# Substitutions in a minibinder against a bacterial carrier domain-containing protein

The binder covered a largely helical surface of a bacterial carrier domain-containing protein, where exposed hydrophobic side chains lay among small polar and acidic residues and were bordered by loops. The starting design, a 72-residue minibinder, met this surface with two helices. Binding was never measured, and all structures and effects described here were computational predictions.

Target sequence: MDNSLISDIKNIITDTVGRNVIPDPLPDDYQLVGNLLDSLAVTNLIIALEEYFGFIFNDDELSAEAFETVLSLAELVSGKIKS

Starting binder: QRRRRRRRRLRRGELEEIREEYAEINKREYKALAKQSKNPKKRERIKSLGPFFFAFLQIDAENLVKKLEEAQ

Each mutant was built on and compared with the parent, meaning the best design up to that point. All substitutions were in the binder.

## The helices over target Ser39 and Thr43

The first mutant, F53L/K67R, altered helix 2, where Phe53 rested on target Ser39 and Lys67 hydrogen-bonded to the backbone of target Gly34. The model indicated that the pair greatly weakened the interface. No reliable binding arrangement emerged. Since arginine preserved the charge, loss of the aromatic ring was a plausible cause, though it was not tested alone.

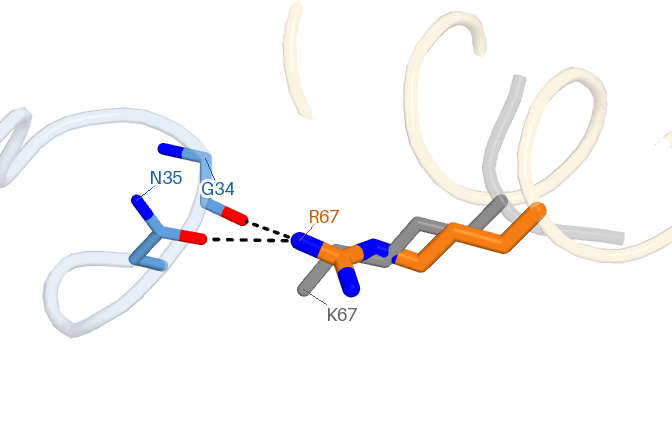
K67R near target Gly34 and Asn35, with the old side chain in gray, the new one in orange and target residues in blue. The close-ups each come from a single predicted structure, whose polar contacts are dashed; the text goes by what most predictions agree on, which may be fewer bonds.

Y30S/K42Y/L57Q/D60Y replaced Tyr30, Lys42 and Leu57, which lay against target Thr43, Ile47 and Ser39, respectively, and Asp60, which hydrogen-bonded to that serine. The change was predicted to hurt binding severely. The binder could not be placed with confidence, perhaps because a bulky tyrosine could not reproduce the aspartate's hydrogen bonds.

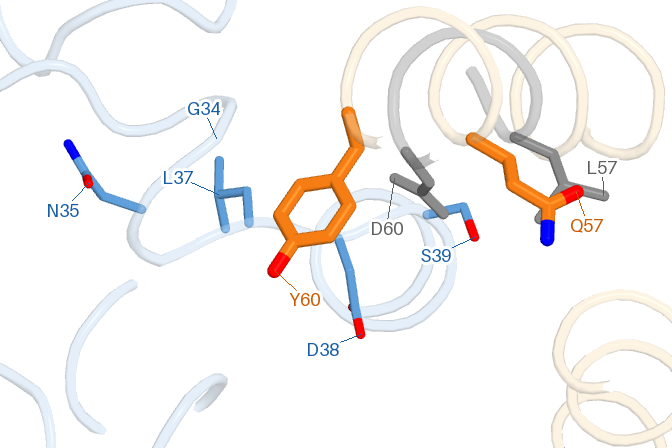
D60Y and L57Q beside target Leu37, Asp38 and Ser39.

F53Y/F56D changed two rings that met target Ser39, with Phe56 also covering target Val33, Asp38, Val42 and Ala64. Should the binder carry both substitutions, its affinity was expected to fall sharply. Its position became uncertain. Aspartate would have brought a negative charge onto a mostly nonpolar patch beside an acidic residue, a likely penalty.

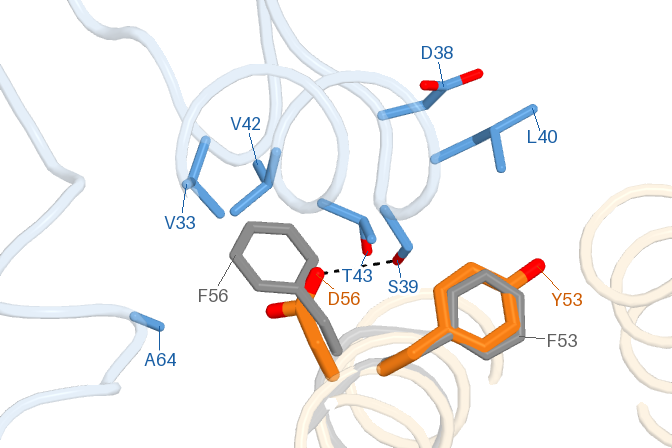
F56D and F53Y with target Val33, Asp38, Ser39, Val42 and Ala64.

In L33F/L57I, the original Leu33 on helix 1 grazed target Leu40, Thr43 and Asn44, while Leu57 sat against target Ser39. For binding the target, the pair was computed to be strongly detrimental. Phe33 settled on target Leu40 and Asn44, but Ile57 scarcely reached the serine, binder Asn26 lost its hydrogen bond to it, and binder Glu29 left target Leu40. The larger ring may have gained contact at its neighbors' expense.

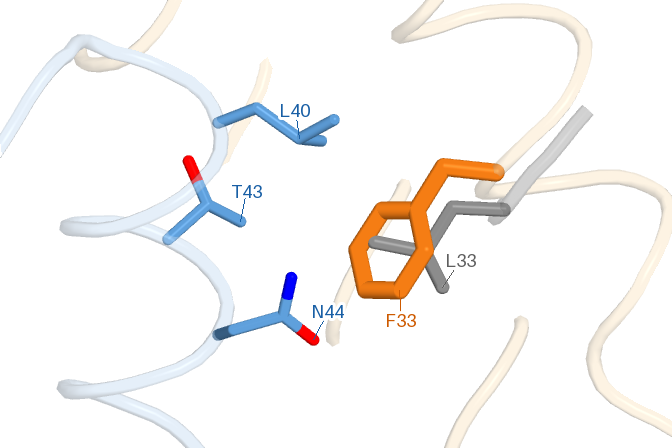
L33F facing target Leu40, Thr43 and Asn44.

L33T/F53M exchanged the same lightly engaged leucine and the ring over target Ser39. Predicted binding strength seemed far lower than for the parent. Met53 still met the serine and Thr33 remained marginal, while binder Phe52 lost target Phe67 and binder Leu49 gained target Thr43. These modest shifts did not readily explain so large a drop.

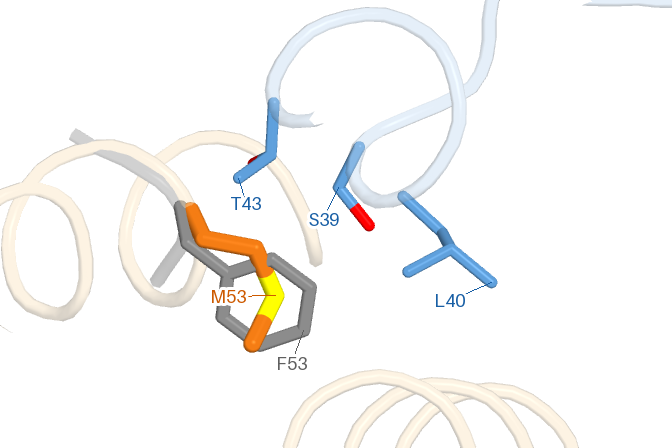
F53M near target Ser39, Leu40 and Thr43.

## The span from target Ile47 to Val33

K42E/R45V/L57N/D60A altered Lys42 and Arg45 on target Ile47, and Leu57 and Asp60 at target Ser39. Arg45 also formed a salt bridge with target Glu50 and a hydrogen bond to the backbone of target Phe57. When the set was evaluated for binding, the prediction was highly unfavorable. No dependable complex resulted, probably because valine and alanine could not supply the polar anchors at either end of the site.

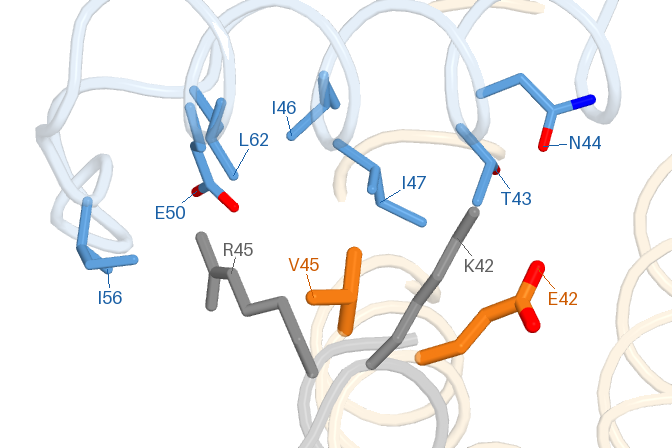
R45V and K42E near target Ile46, Ile47 and Glu50.

K42T/F56I put smaller, branched residues in place of Lys42, on target Ile47, and Phe56, on the patch around target Val33. According to the model, the pair strengthened the interface, and this mutant became the parent. Thr42 only brushed target Ile47, while Ile56 retained target Val33, Ser39 and Ala64. Binder Asn26 and Asp60 each lost a hydrogen bond to the serine, but the charge of Asp60 no longer lay close to that of target Asp38. A compact hydrophobic residue may have let the helix settle with less repulsion, although neither substitution was isolated.

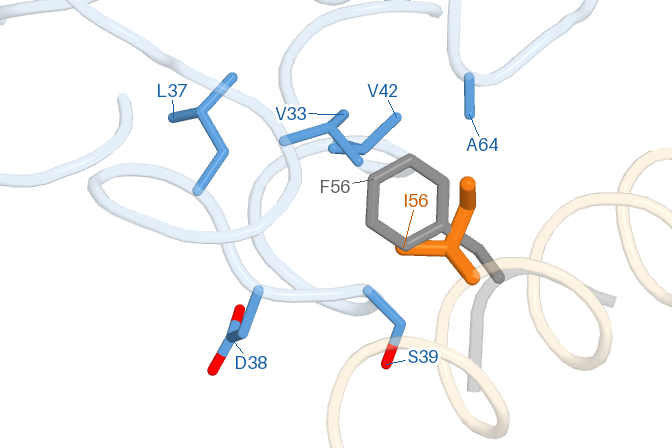
F56I among target Val33, Asp38, Ser39, Val42 and Ala64.

Of the residues replaced in R3L/R5P/Y30F/K31R, only Tyr30 touched the target, now lightly at Leu40. The change helped predicted binding, and all four substitutions were carried forward. Phe30 rested against target Thr43, whereas the others still made no steady contact. Removing the hydroxyl possibly suited the ring to the threonine's methyl group, but indirect effects of the other substitutions could not be excluded.

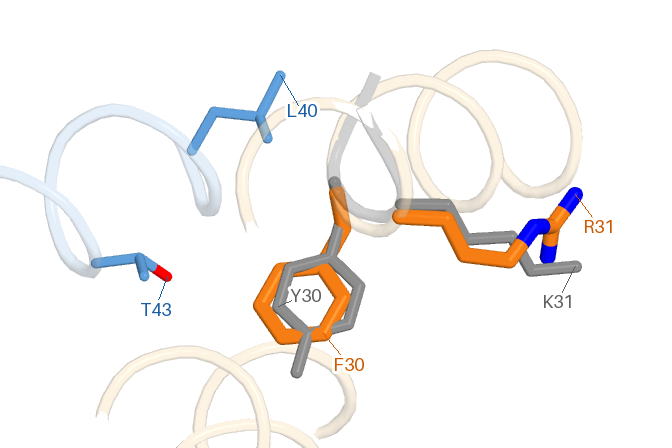
Y30F and K31R with target Leu40 and Thr43.

L49R/F53I replaced Leu49, which lay across target Ile46 and Ile47, and Phe53, now on target Ser39 and Leu40. With this pair in the binder, affinity was expected to drop steeply. The model found no convincing placement, consistent with the cost of burying a charge against isoleucines while also removing a ring.

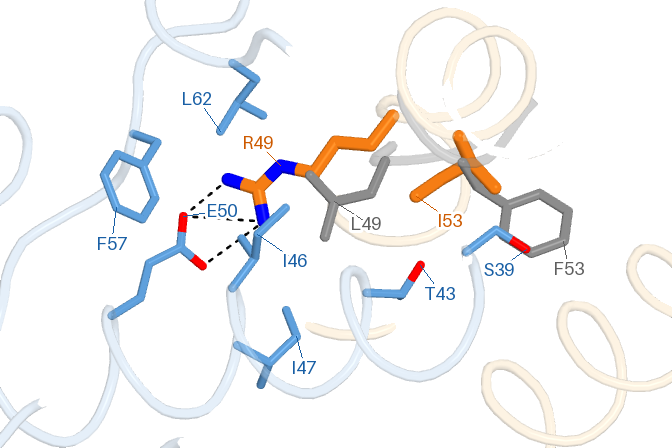
L49R and F53I near target Ser39, Ile46 and Ile47.

## The patch around target Leu62 and its flanks

L33H/F52I/L57V/I59V removed Phe52 from among target Val42, Ile46, Leu62, Ser63 and Phe67, and Leu33 from target Thr43 and Asn44. Binder Leu57 and Ile59 had only skimmed target Ser39 and Ala64, respectively. As far as modelled binding went, the set was detrimental. His33 hydrogen-bonded to target Asn44 and both valines stayed peripheral, but Ile52 lost target Val42 and Phe67, and binder Asp60 lost its bond to the target backbone. Isoleucine was probably too short to fill the ring's place.

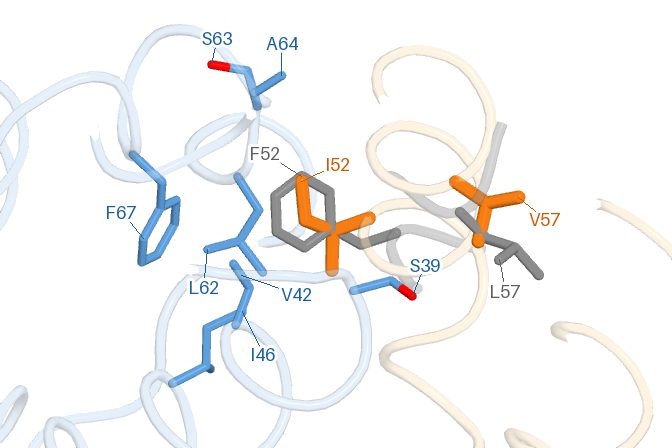
F52I and L57V with target Ser39, Val42, Ile46, Leu62 and Phe67.

E29R/L33F/F52Y/N63A revisited Leu33 and Phe52, along with Glu29, on target Leu40, and Asn63, in faint contact with target Gly34. Computed binding strength appeared lower than the parent's. Yet Arg29 formed a salt bridge with target Asp38, Phe33 added target Leu40, and Tyr52 hydrogen-bonded to the backbone of target Ser63. Tyr52 also lost target Phe67, and Ala63 made no steady contact. The new polar bonds may not have repaid the cost of shedding water and disturbing nonpolar packing.

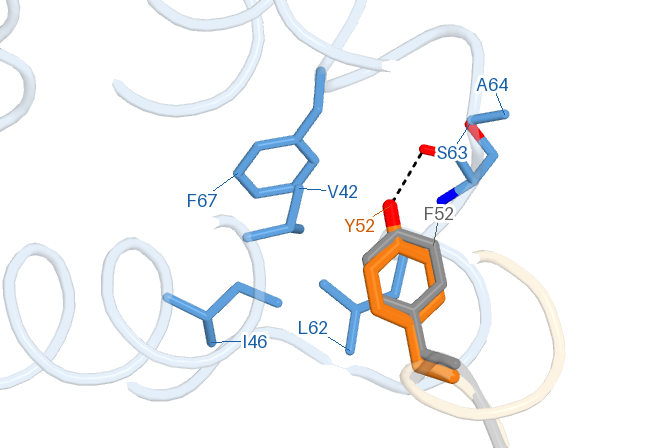
F52Y among target Val42, Ile46, Leu62, Ser63 and Phe67.

R45W/F53L/I56L/I59E altered the arginine paired with target Glu50, the ring on target Ser39 and Leu40, and both isoleucines near target Ala64. Assessed for binding, it received a strongly unfavorable prediction. The binder shifted, with Trp45 on target Ile46 and Leu62, Leu56 on the patch around target Val33, and Leu53 and Glu59 hardly engaged. Binder Leu49 and Phe52 both lost target Ile46, suggesting that tryptophan displaced them as well as removing the salt bridge.

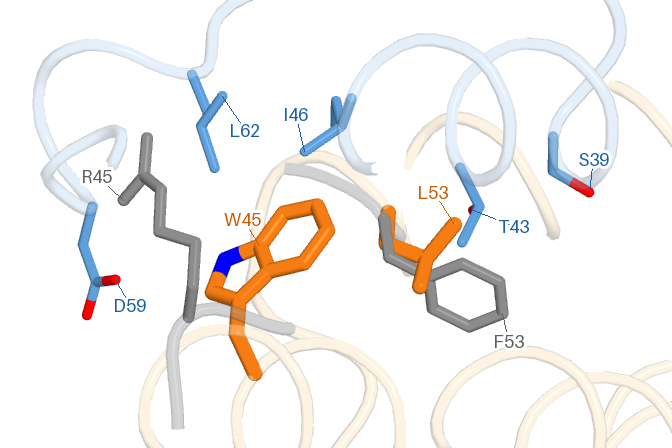
R45W and F53L near target Ser39, Ile46 and Leu62, with the old binder laid onto the new pose.

E29Q/L33I/F53E/D60W changed Glu29 and Phe53 on target Leu40, Leu33 on target Thr43 and Asn44, and Asp60, bonded to the backbone of target Ser39. The model reported a much weaker interface. It gave no trustworthy arrangement, plausibly because glutamate put charge against a leucine and tryptophan could not accept the backbone hydrogen bond.

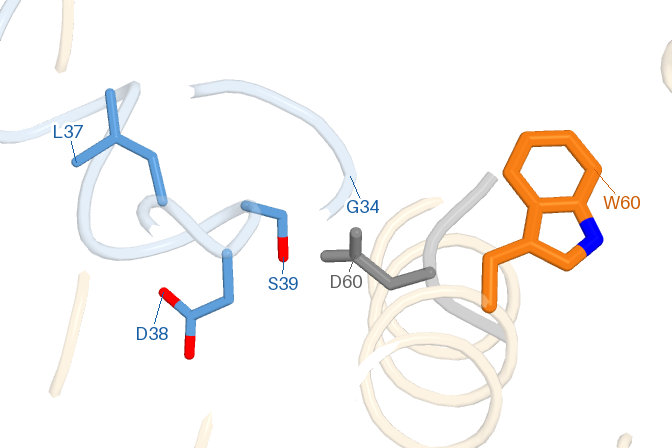
D60W beside target Asp38 and Ser39, with the mutant laid onto the parent's pose.

N26L/F30L/F52I/D60A replaced Asn26, loosely against target Ser39 and Leu40, the rings on target Thr43 and Phe67, and the backbone-bonded Asp60. The change badly hurt predicted binding. Placement was again unresolved, and the smaller side chains presumably gave up both packing and a polar anchor.

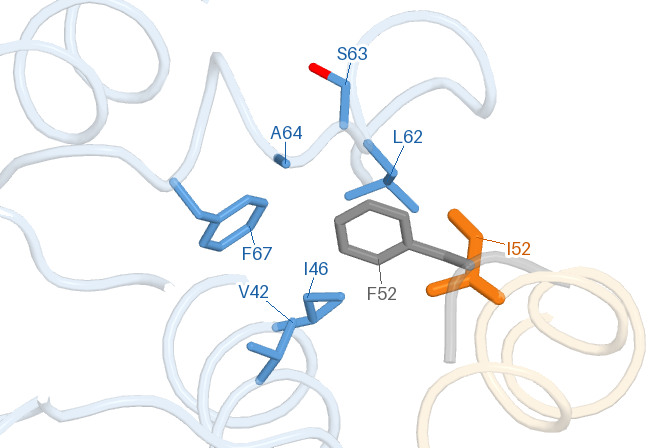
F52I with target Val42, Ile46, Leu62 and Phe67.

## The binder's periphery and the contact face of helix 2

E20A/E21A removed two helix 1 glutamates that had no lasting target contact. Were the binder to carry both alanines, its affinity was expected to hold about steady, and the parent was kept. Neither alanine engaged the target, suggesting that these charges mattered little to recognition.

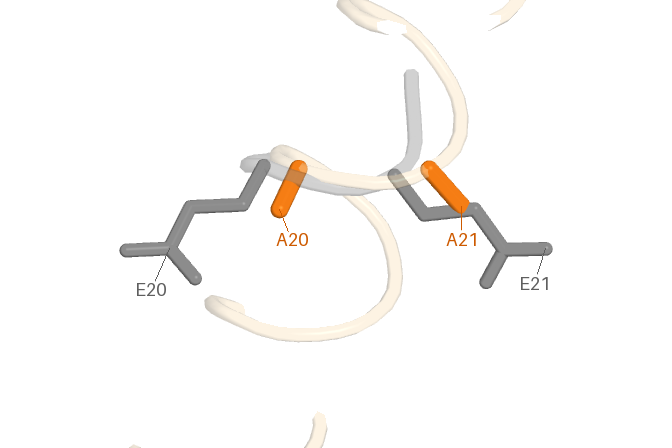
E20A and E21A, with no target residue close enough to draw.

S37A/N39S changed binder Ser37 and Asn39, loop residues without stable target contacts. For predicted binding, the pair was essentially neutral, and it was not retained. The new residues also stayed clear of the target, which probably explained the tolerance.

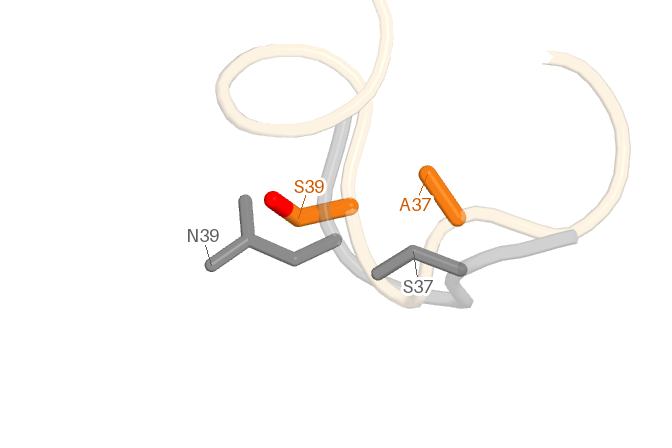
S37A and N39S, with no target residue near enough to show.

L49V/L57G shortened Leu49, on target Ile46 and Ile47, and Leu57, at the edge of target Ser39. Modelled binding strength seemed lower than for the parent. Val49 met target Leu62 instead of the isoleucines, Gly57 remained marginal, and binder Leu33 lost target Asn44. Valine may have lacked the necessary reach, and glycine may have loosened the helix.

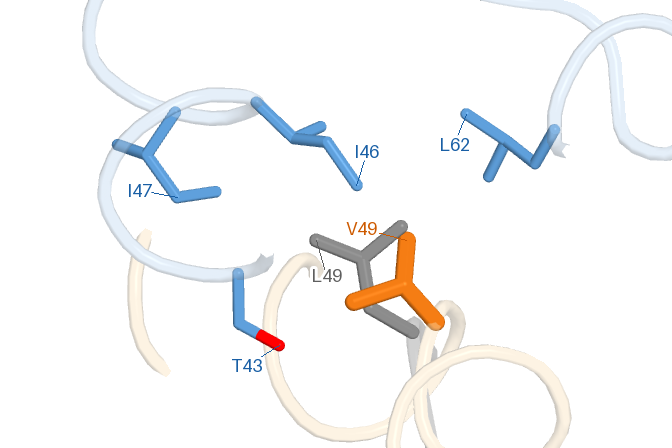
L49V near target Thr43, Ile46, Ile47 and Leu62.

K47E/K66R exchanged two helix 2 lysines that made no persistent target contact. Its effect on binding was evaluated, and the computed call was roughly neutral, leaving the parent unchanged. Neither replacement engaged the target, so even a charge reversal appeared tolerable there.

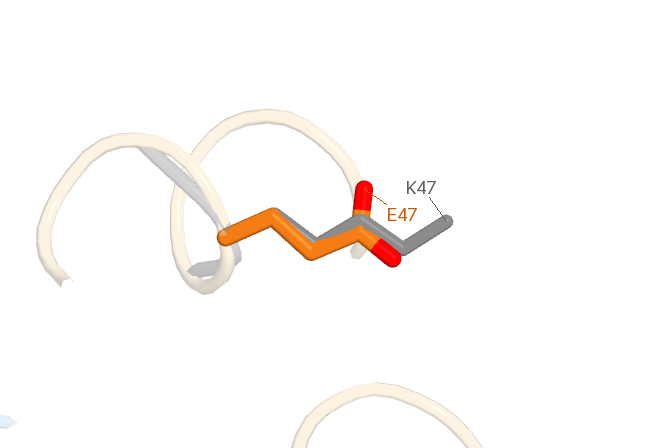
K47E, with no target residue within drawing range.

R45H/F52L/F53Y/L57F altered Arg45 at target Glu50, Phe52 in the patch around target Leu62, and Phe53 and Leu57 near target Ser39. The model indicated a drastically weakened interface. No credible complex was obtained. Histidine, shorter and mostly uncharged, was unlikely to preserve the salt bridge, but any of the substitutions could have contributed.

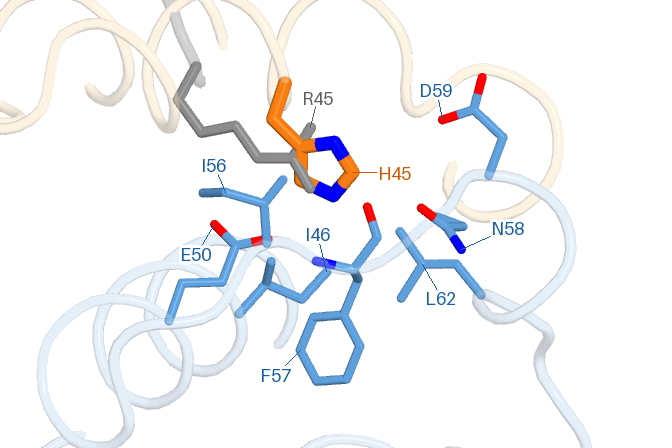
R45H near target Ile46, Glu50 and Phe57.

## The interface as a whole

The best design combined K42T/F56I with R3L/R5P/Y30F/K31R. It was predicted to bind better than the starting design, and its interface was modelled with confidence.

Final binder: QRLRPRRRRLRRGELEEIREEYAEINKREFRALAKQSKNPKTRERIKSLGPFFFAILQIDAENLVKKLEEAQ

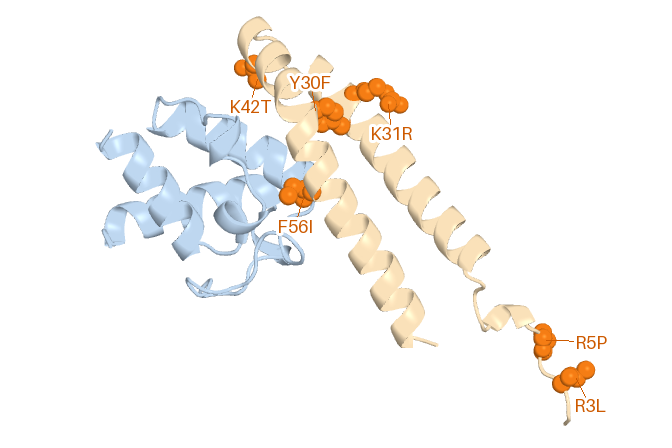
The final complex, with the target in pale blue, the binder in pale orange and side chains that differ from the start as orange spheres.

The predictions favored a closely fitted hydrophobic face on helix 2. Binder Ile46 and Leu49 covered target Ile47, Phe52 reached from target Ile46 and Leu62 to Phe67, and Phe53 lay over target Ser39 and Leu40. At binder position 56, a compact isoleucine sufficed against target Val33 and Ala64. Helix 1 supported this face with Glu29 on target Leu40 and the nonpolar Phe30 and Leu33 on target Thr43. Two polar anchors flanked it: the long, positive Arg45 for target Glu50 and the Phe57 backbone, and the short hydrogen-bond acceptor Asp60 for the backbone of target Ser39.

Because substitutions always came in groups, these preferences remained inferences. The predictions disfavored every mutant that replaced Phe52, Phe53 or either anchor, put charge on the hydrophobic face, or exchanged Leu33, Leu49 or even the lightly engaged Leu57. They tolerated changes away from the interface, and within it they favored preserving the nonpolar fit and both anchors over adding bulk or new polar bonds.